# Fitting a minibinder to a plasmid stabilization system protein

How do you cover a surface that is greasy in some places and charged in others? Our target, a plasmid stabilization system protein from Bacteroidaceae, offers helices with hydrophobic side chains scattered among polar ones, beside a strand that runs into a cluster of basic residues. A binder has to bury the nonpolar surface while leaving the polar groups with either a partner or water.

The target sequence: MGTLNIVVRKRALSTIQKVAEWYMCEVNNTAAQHFVDDVYNVISTLSHSPFIGLLDEQYSTSKNKYYSFLLHPKYRIVYRFTKSTLYIVAIRATMMKQH

The starting minibinder, 94 residues long: SRVERFHRSFFNWFLSKAAPGDRGEVRRLLEEAFEEVLALPDDEDEDAVVKYKIPVVAAAGGSPREARIAEIVGSYALILLSFQPELKRLRRRQ

Predicted structure:
């Protein structure tokens, strides 16, 4: 299998924007740049090796299988793929509920 | 504006990741990506797929130089796509 075409849903892009803006405002521009660079590196890895993620129980149904892969301890990238295309569907916080 | 300043900061940061001898080519590629992303049609549907081909290194090859350039341009394209509606709005006011 060669390299999959990367396609990103607007929902995922919106989350990237929100997290990057948080880093810009609360840390600095460099932190925001590193976050986006880390997202790209995971997506690039998945474009070569889409089978390395785990089944995402929150997104998957009996008919539609979605996978996730860790992006830092705080996030996971939710995706699906075909033989030709990697679809980046969402970025979700990995963080555990705290109460 | 804050977004415009942040974009300029990102452009310069990604350009600085290129080897000195590659910076002319990388600058051209970053500028092309900017124009291509801003030319994409608007779509308010959160489930819409953005039709832009993010550069990646081919699995079977590519030199280390080509890989580095693709990573730089690909990461920059991703942040452009993430901020595209705001950047488009700001450009129209220019």
């Amino acid at each position: 299998m060669g390299t999959l075409n990367i396609v990103v849903r607007k929902r995922a892009l919106s989350t990237i924007q929100k997290v990057a803006e948080w880093y810009m405002c609360e840390v600095n521009n460099t932190a925001a740049q590193h976050f986006v660079d880390d997202v790209y590196n995971v997506i690039s890895t998945l474009s070569h090796s889409p089978f390395i993620g785990l089944l995402d129980e929150q997104y998957s149904t009996s008919k539609n299988k979605y996978y996730s892969f860790l992006l830092h301890p705080k996030y996971r990238i939710v995706y699906r793929f075909t033989k030709s295309t990697l679809y980046i569907v969402a970025i979700r916080a990995t963080m555990m509920k705290q109460h | 504006s804050r977004v415009e300043r942040f974009h300029r900061s990102f452009f310069n940061w990604f350009l600085s990741k290129a080897a000195p001898g590659d910076r002319g080519e990388v600058r051209r590629l970053l500028e092309e990506a900017f124009e291509e992303v801003l030319a994409l049609p608007d779509d308010e549907d959160e489930d819409a797929v953005v039709k832009y081909k993010i550069p990646v290194v081919a699995a079977a090859g590519g030199s280390p130089r080509e890989a580095r350039i693709a990573e730089i341009v690909g990461s920059y394209a991703l942040i452009l796509l993430s901020f595209q509606p705001e950047l488009k709005r700001l450009r129209r006011r220019q």

All structures and binding changes here are computed by a model, not measured. Each variant is made from, and compared with, the best design so far, called the parent. Mutations are always in the binder.

## 1. Val57→Pro

Q: Loop residue Val57 hydrogen-bonds through its backbone to target His48. Is the Val57→Pro variant predicted to bind more strongly than the starting design?

A: Yes, it is predicted to be stronger, and it becomes the parent. Pro57 keeps the His48 bond. Proline restricts the backbone, so it may hold the loop in a shape suited to binding.

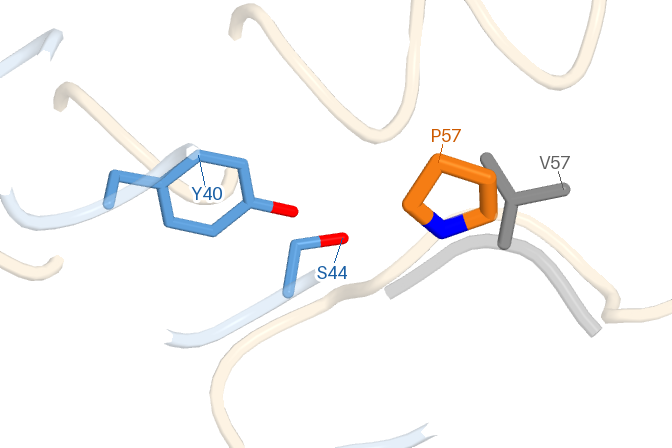
Val57→Pro near target Tyr40 and Ser44, with the old side chain gray, the new one orange and target residues blue. Here and below, any dashes link polar atoms that lie close in one sampled model; the description keeps to bonds found in a majority of the models.

## 2. Arg2→Lys

Q: Arg2, in the binder's first helix, forms a salt bridge with target Glu21. What does Arg2→Lys do to binding?

A: Predicted binding is about the same, so the parent stays. Lys2 gives up the bridge and rests against target Cys25, suggesting that this charge pair is replaceable.

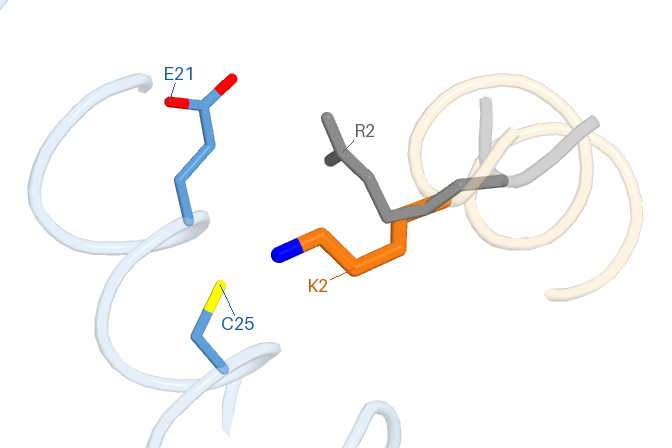
Arg2→Lys with target Glu21 and Cys25.

## 3. Leu81→Arg

Q: Leu81, in the third helix, sits against target Leu13. Does Leu81→Arg improve or worsen binding?

A: It worsens predicted binding sharply and is dropped. Arg81 still reaches Leu13, but it brings a charge to a hydrophobic contact, where shedding water is probably costly.

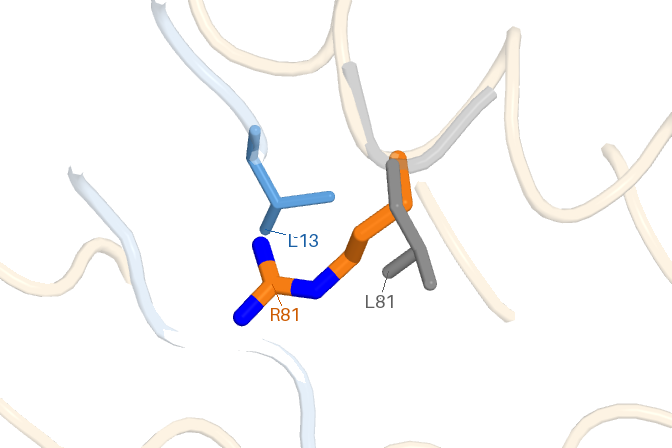
Leu81→Arg beside target Leu13.

## 4. Glu46→Asp

Q: Loop residue Glu46 lies against target Arg11, and their backbones hydrogen-bond. Is Glu46→Asp worth synthesizing for tighter binding?

A: Probably not: modelled binding looks unchanged, and the parent stays. Asp46 keeps the same contacts, as one might expect when the hydrogen bond belongs to the main chain.

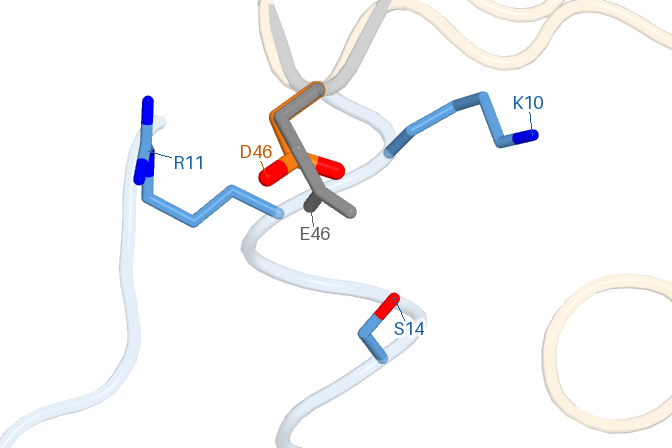
Glu46→Asp with target Lys10, Arg11 and Ser14.

## 5. Phe14→Gln, Glu46→Ser and Val49→Asp

Q: Phe14, in the first helix, grazes target Asp37. In the loop, Glu46 pairs with target Arg11 and Val49 touches target Val7. Do Phe14→Gln, Glu46→Ser and Val49→Asp make a stronger predicted binder?

A: Yes, the model favors this variant, and all three mutations carry forward. Gln14 still only brushes Asp37. Ser46 keeps the backbone pairing and adds a hydrogen bond to Arg11, while Asp49 stays on Val7 and forms a salt bridge with target Arg9. A better polar match to this basic stretch may explain the gain, though no single mutation can be credited.

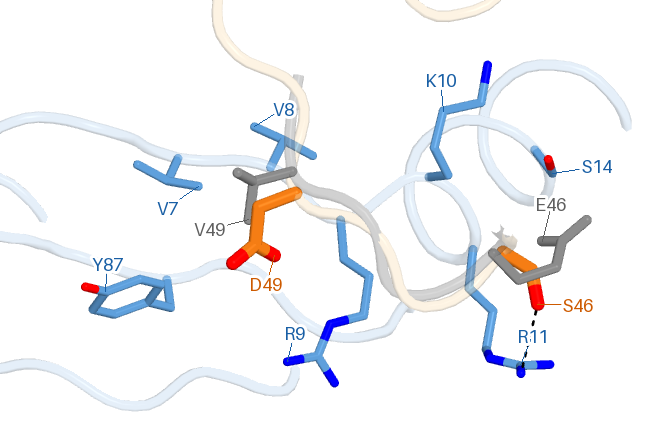
Glu46→Ser and Val49→Asp along target Val7 through Arg11.

## 6. Arg5→Ala, Phe10→Val and Leu81→Met

Q: In the first helix, Arg5 hardly reaches target Asn29, while Phe10 covers target Gln33 and Val36. Leu81 meets target Leu13. What follows from Arg5→Ala, Phe10→Val and Leu81→Met?

A: Computed binding barely moves, and the parent is retained. Ala5 remains peripheral, Val10 touches only Gln33, and Met81 keeps Leu13. Binder Leu78 shifts from target Ile16 to Val36, perhaps making up for the missing ring.

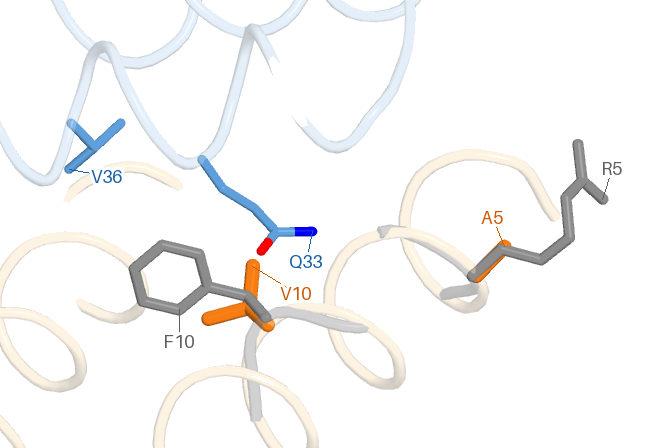
Phe10→Val and Arg5→Ala, with target Gln33 and Val36.

## 7. Ser82→Tyr

Q: Ser82, in the third helix, nestles against target Ile16 and Gln17. Does Ser82→Tyr help or hurt?

A: It hurts predicted binding badly and is discarded. Tyr82 reaches target Leu13, Ile16 and Val36, but binder Leu78 loses target Ile16 and binder Phe83 loses target Ala20. The ring probably crowds a space that suits a small residue, making its contacts at its neighbors' expense.

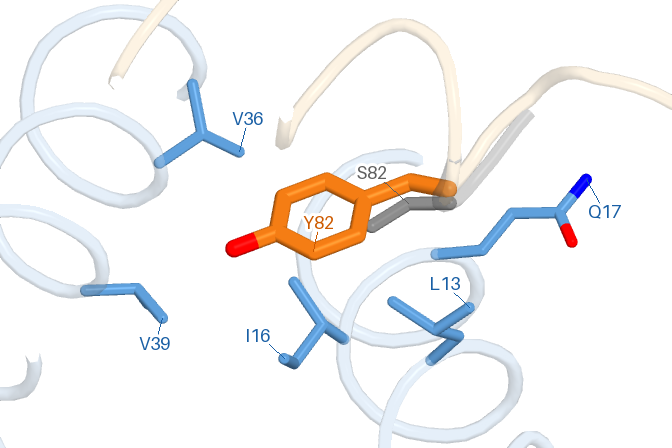
Ser82→Tyr among target Leu13, Ile16, Gln17, Val36 and Val39.

## 8. Ser46→Arg

Q: Ser46 hydrogen-bonds to target Arg11 and rests against it. Is Ser46→Arg worth making for a tighter complex?

A: Probably not, since predicted binding matches the parent, which stays. Arg46 keeps the backbone pairing but puts positive charge near target Arg11 and Lys18. Water may soften that repulsion, or a new hydrogen bond from binder Gln14 to target Asp37 may offset it.

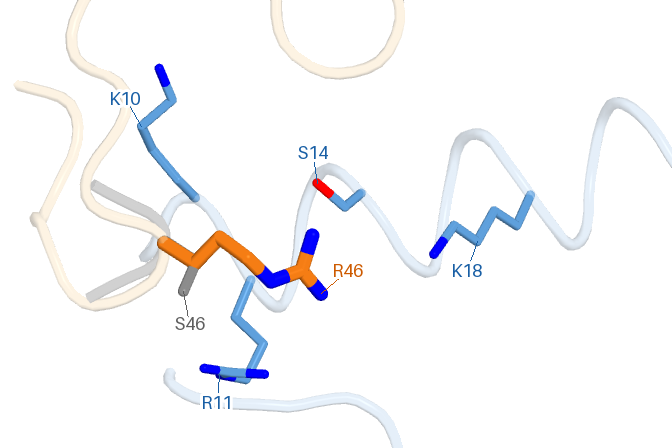
Ser46→Arg with target Lys10, Arg11, Ser14 and Lys18.

## 9. Ser46→Arg, Ile54→Met and Glu71→Arg

Q: Ser46 pairs with target Arg11, while Ile54 in the loop and Glu71 in the third helix touch target Tyr40. Is a variant with Ser46→Arg, Ile54→Met and Glu71→Arg expected to outdo the parent?

A: No, it is predicted to be equivalent and is not kept. Arg46 preserves the backbone bond, and Met54 and Arg71 both stay on Tyr40. The tolerated charge reversal suggests that position 71 supplies contact surface more than a particular charge.

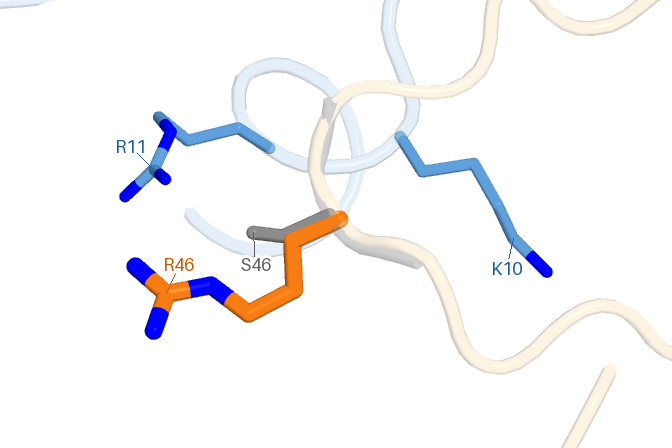
Ser46→Arg beside target Lys10 and Arg11.

## 10. Ala48→Arg

Q: Loop residue Ala48 bonds backbone to backbone with target Lys10. What effect does Ala48→Arg have?

A: Essentially none on modelled binding, so Ala48 stays. Arg48 makes the same bond, which seems to depend little on the side chain.

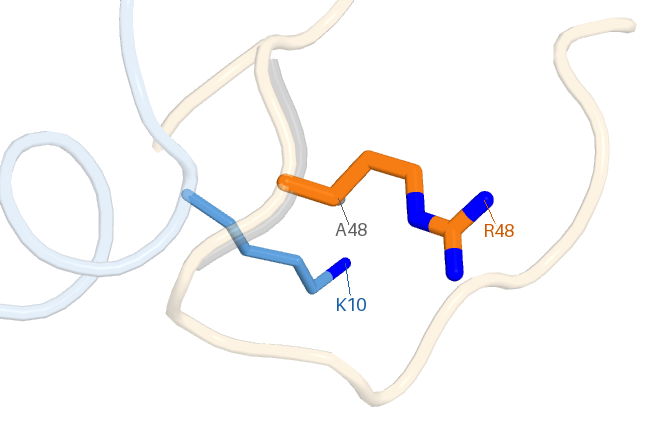
Ala48→Arg next to target Lys10.

## 11. Phe6→His, Ser46→Trp and Gly74→Ile

Q: Phe6, in the first helix, contacts target Met24, Asn29, Ala32 and Gln33. Ser46 pairs with target Arg11, and Gly74, in the third helix, skims target Tyr40. Do Phe6→His, Ser46→Trp and Gly74→Ile improve or worsen binding?

A: Together they make predicted binding far worse, and none is kept. His6 retains only Met24. Trp46 keeps its backbone bond and spreads over target Lys10, Arg11 and Ser14. Ile74 presses on Tyr40, which loses contact with binder Ile54. Lost hydrophobic packing at position 6 and crowding at 74 are plausible causes, but their effects cannot be separated here.

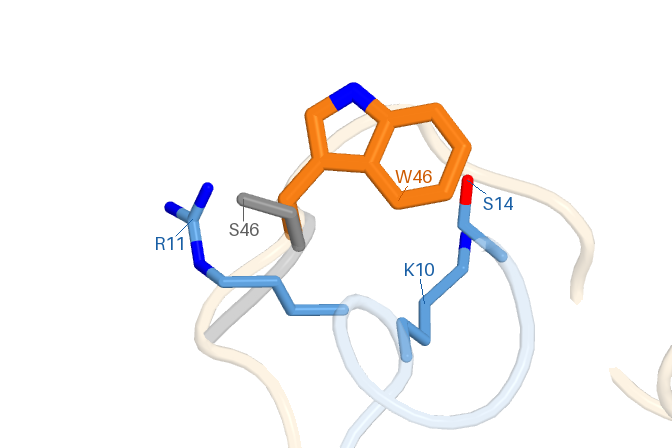
Ser46→Trp with target Lys10, Arg11 and Ser14.

## 12. Ser75→Gln, Leu81→Tyr and Phe83→Ile

Q: Along the third helix, Ser75 hydrogen-bonds to target Asp37 and touches Tyr40, Leu81 meets target Leu13, and Phe83 spans target Gln17, Ala20, Glu21 and Met24. Is combining Ser75→Gln, Leu81→Tyr and Phe83→Ile worth a synthesis?

A: No, it is predicted to bind much more weakly, and the parent stands. Gln75 lies against Asp37 and Tyr40 but now bonds to target Asn41. Tyr81 stays on Leu13, and Ile83 reaches only Gln17. The binder's first helix also loses contacts. Removing the broad Phe83 ring is a reasonable suspect, although the other mutations may contribute.

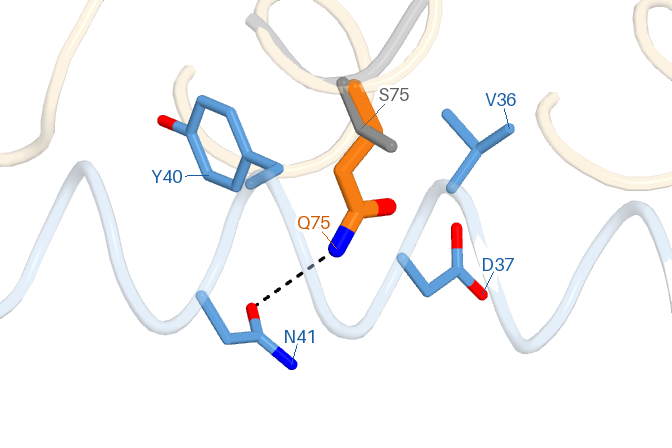
Ser75→Gln with target Val36, Asp37, Tyr40 and Asn41.

## 13. Ser75→Leu

Q: Ser75 offers a hydrogen bond to target Asp37 and sits against target Tyr40. Is Ser75→Leu predicted to bind more tightly than the parent?

A: No, the two are computed to be comparable, so serine stays. Leu75 lies across target Val36, Asp37 and Tyr40, but Asp37 loses both the hydrogen bond and its salt bridge with binder Lys17. Added packing may balance the lost polar interactions.

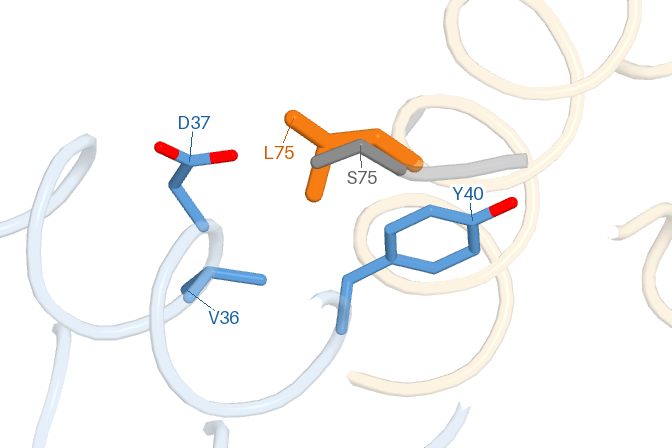
Ser75→Leu against target Val36, Asp37 and Tyr40.

## 14. Asn12→Arg, Leu30→Met and Ser46→Glu

Q: Asn12 and Leu30, in the first and second helices, make no lasting contact with the target, while Ser46 pairs with target Arg11. What do Asn12→Arg, Leu30→Met and Ser46→Glu do to binding?

A: Little in the prediction, and the parent remains. Arg12 and Met30 stay off the interface. Glu46 keeps the backbone pairing and trades the extra Arg11 hydrogen bond for one to target Ser14. This hints that serine was not essential to the gain in variant 5.

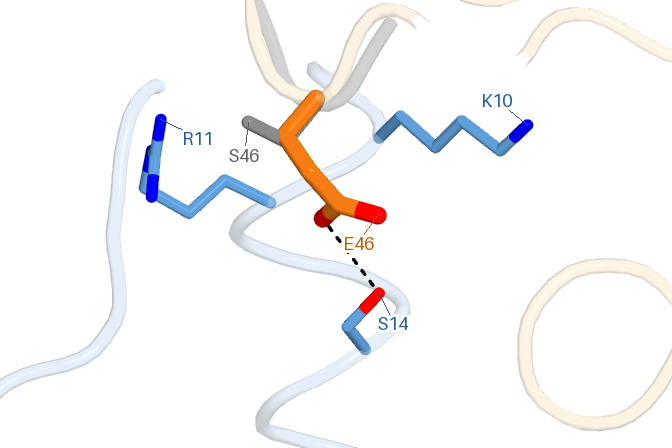
Ser46→Glu near target Lys10, Arg11 and Ser14.

## 15. Ile79→Met

Q: Ile79, in the third helix, leans on target Val36. Does Ile79→Met improve or worsen binding to the target?

A: Predicted binding improves, and this variant becomes the parent. Met79 still touches Val36. Binder Arg2 gains a salt bridge to target Glu21 and binder Gln14 a hydrogen bond to target Asp37, while some packing on target Asn29 and Gln17 is lost. Flexible, unbranched methionine may let the helices settle better, though its own contacts do not explain the gain.

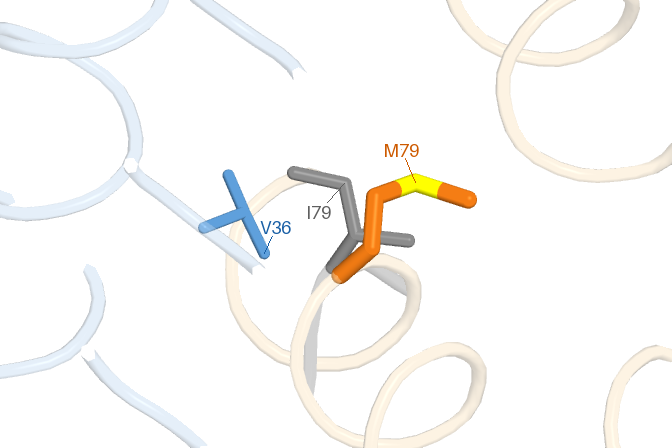
Ile79→Met beside target Val36.

## 16. Trp13→Leu, Asp49→Met and Val50→Ile

Q: Trp13, in the first helix, covers target Gln33, His34 and Asp37. Asp49 touches target Val7 and forms a salt bridge with target Arg9. Val50 pairs with the backbone of target Val8 and contacts target Lys10 and Leu13. Is a variant with Trp13→Leu, Asp49→Met and Val50→Ile worth making?

A: Probably not: expected binding is unchanged, and the parent stays. Leu13 of the binder keeps only Gln33, Met49 lies against target Val7, Arg9 and Tyr87, and Ile50 behaves like valine. The wider packing at position 49 may offset the missing salt bridge and ring.

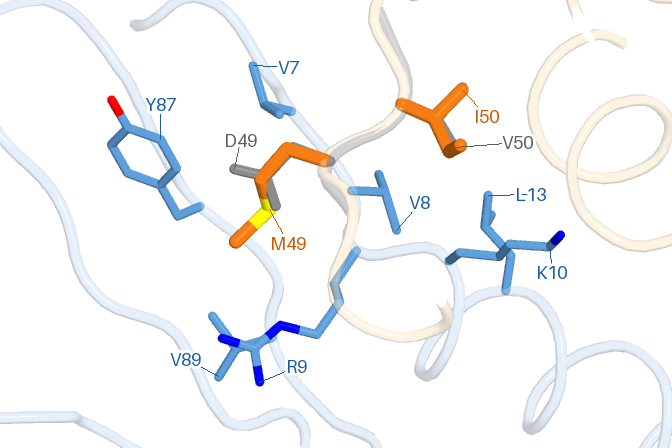
Asp49→Met and Val50→Ile with target Val7 through Lys10, Leu13 and Tyr87.

## 17. Val56→Pro

Q: Loop residue Val56 rests on target Tyr40 and Ser44. Is Val56→Pro a stronger predicted binder than the parent?

A: No, it is modelled as weaker and is set aside. Pro56 only grazes target Thr3. Its neighbors find new contacts, but binder Ile54 leaves Tyr40, and binder Pro55 and Pro57 lose their backbone bonds to target Tyr40 and His48, respectively. A third consecutive proline probably forces the loop off its favored path.

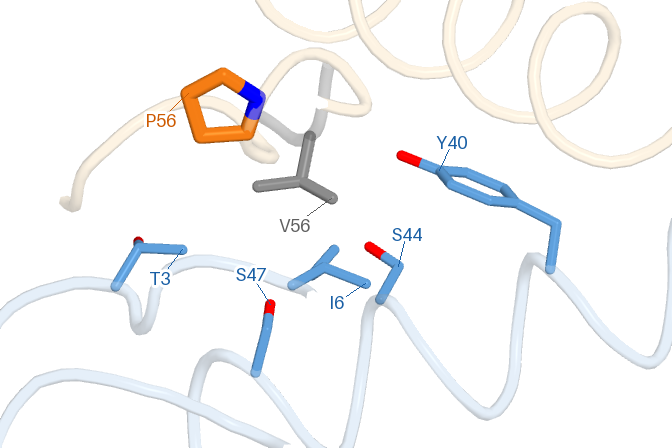
Val56→Pro with target Thr3, Ile6, Tyr40, Ser44 and Ser47.

## 18. Leu81→Met

Q: Leu81 makes a hydrophobic contact with target Leu13. What is the consequence of Leu81→Met alone?

A: Predicted binding holds steady, so leucine stays. Met81 keeps Leu13 and also reaches target Val8. Set beside the arginine result, this suggests that a long side chain is acceptable here if it is nonpolar.

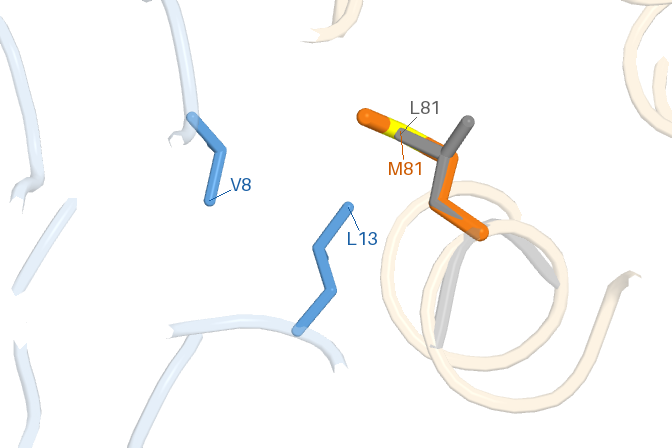
Leu81→Met beside target Val8 and Leu13.

## The resulting design

The best design is variant 15, which carries Phe14→Gln, Glu46→Ser, Val49→Asp, Val57→Pro and Ile79→Met. It is predicted to bind far better than the start, and its interface is modelled with confidence.

Its sequence: SRVERFHRSFFNWQLSKAAPGDRGEVRRLLEEAFEEVLALPDDEDSDADVKYKIPVPAAAGGSPREARIAEIVGSYALMLLSFQPELKRLRRRQ

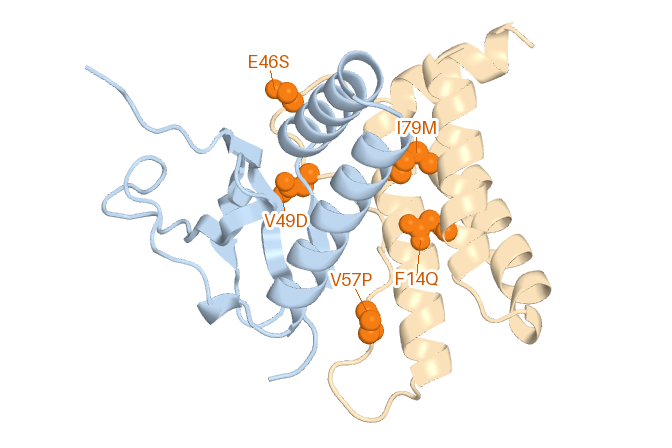
The final complex, with the target pale blue, the binder pale orange and side chains that differ from the start as orange spheres.

## What this target wants

In the binder's third helix, the predictions favor nonpolar side chains fitted to the target's helices: Leu78 in the middle, methionine over isoleucine at 79, and leucine or methionine at 81. They favor small Ser82, and strongly disfavor tyrosine there or arginine at 81. Position 75 accepts serine or leucine. Binder Phe6 and Phe83, both on target Met24, look worth keeping, as does tiny Gly74, although that evidence comes only from combined mutations.

Along the target's strand and basic stretch, the modelled interface relies on backbone hydrogen bonds from binder positions 46, 48 and 50, with considerable side-chain freedom at 46 and 48. The best design also sets binder Asp49 against target Arg9, and binder Gln14 and Lys17 against target Asp37, though such polar contacts appear exchangeable for packing.

Near target Tyr40 and His48, loop shape seems to matter most. The predictions favor proline at binder position 57 but valine over proline at 56, so stiffen this loop only where its packing and backbone hydrogen bonds survive.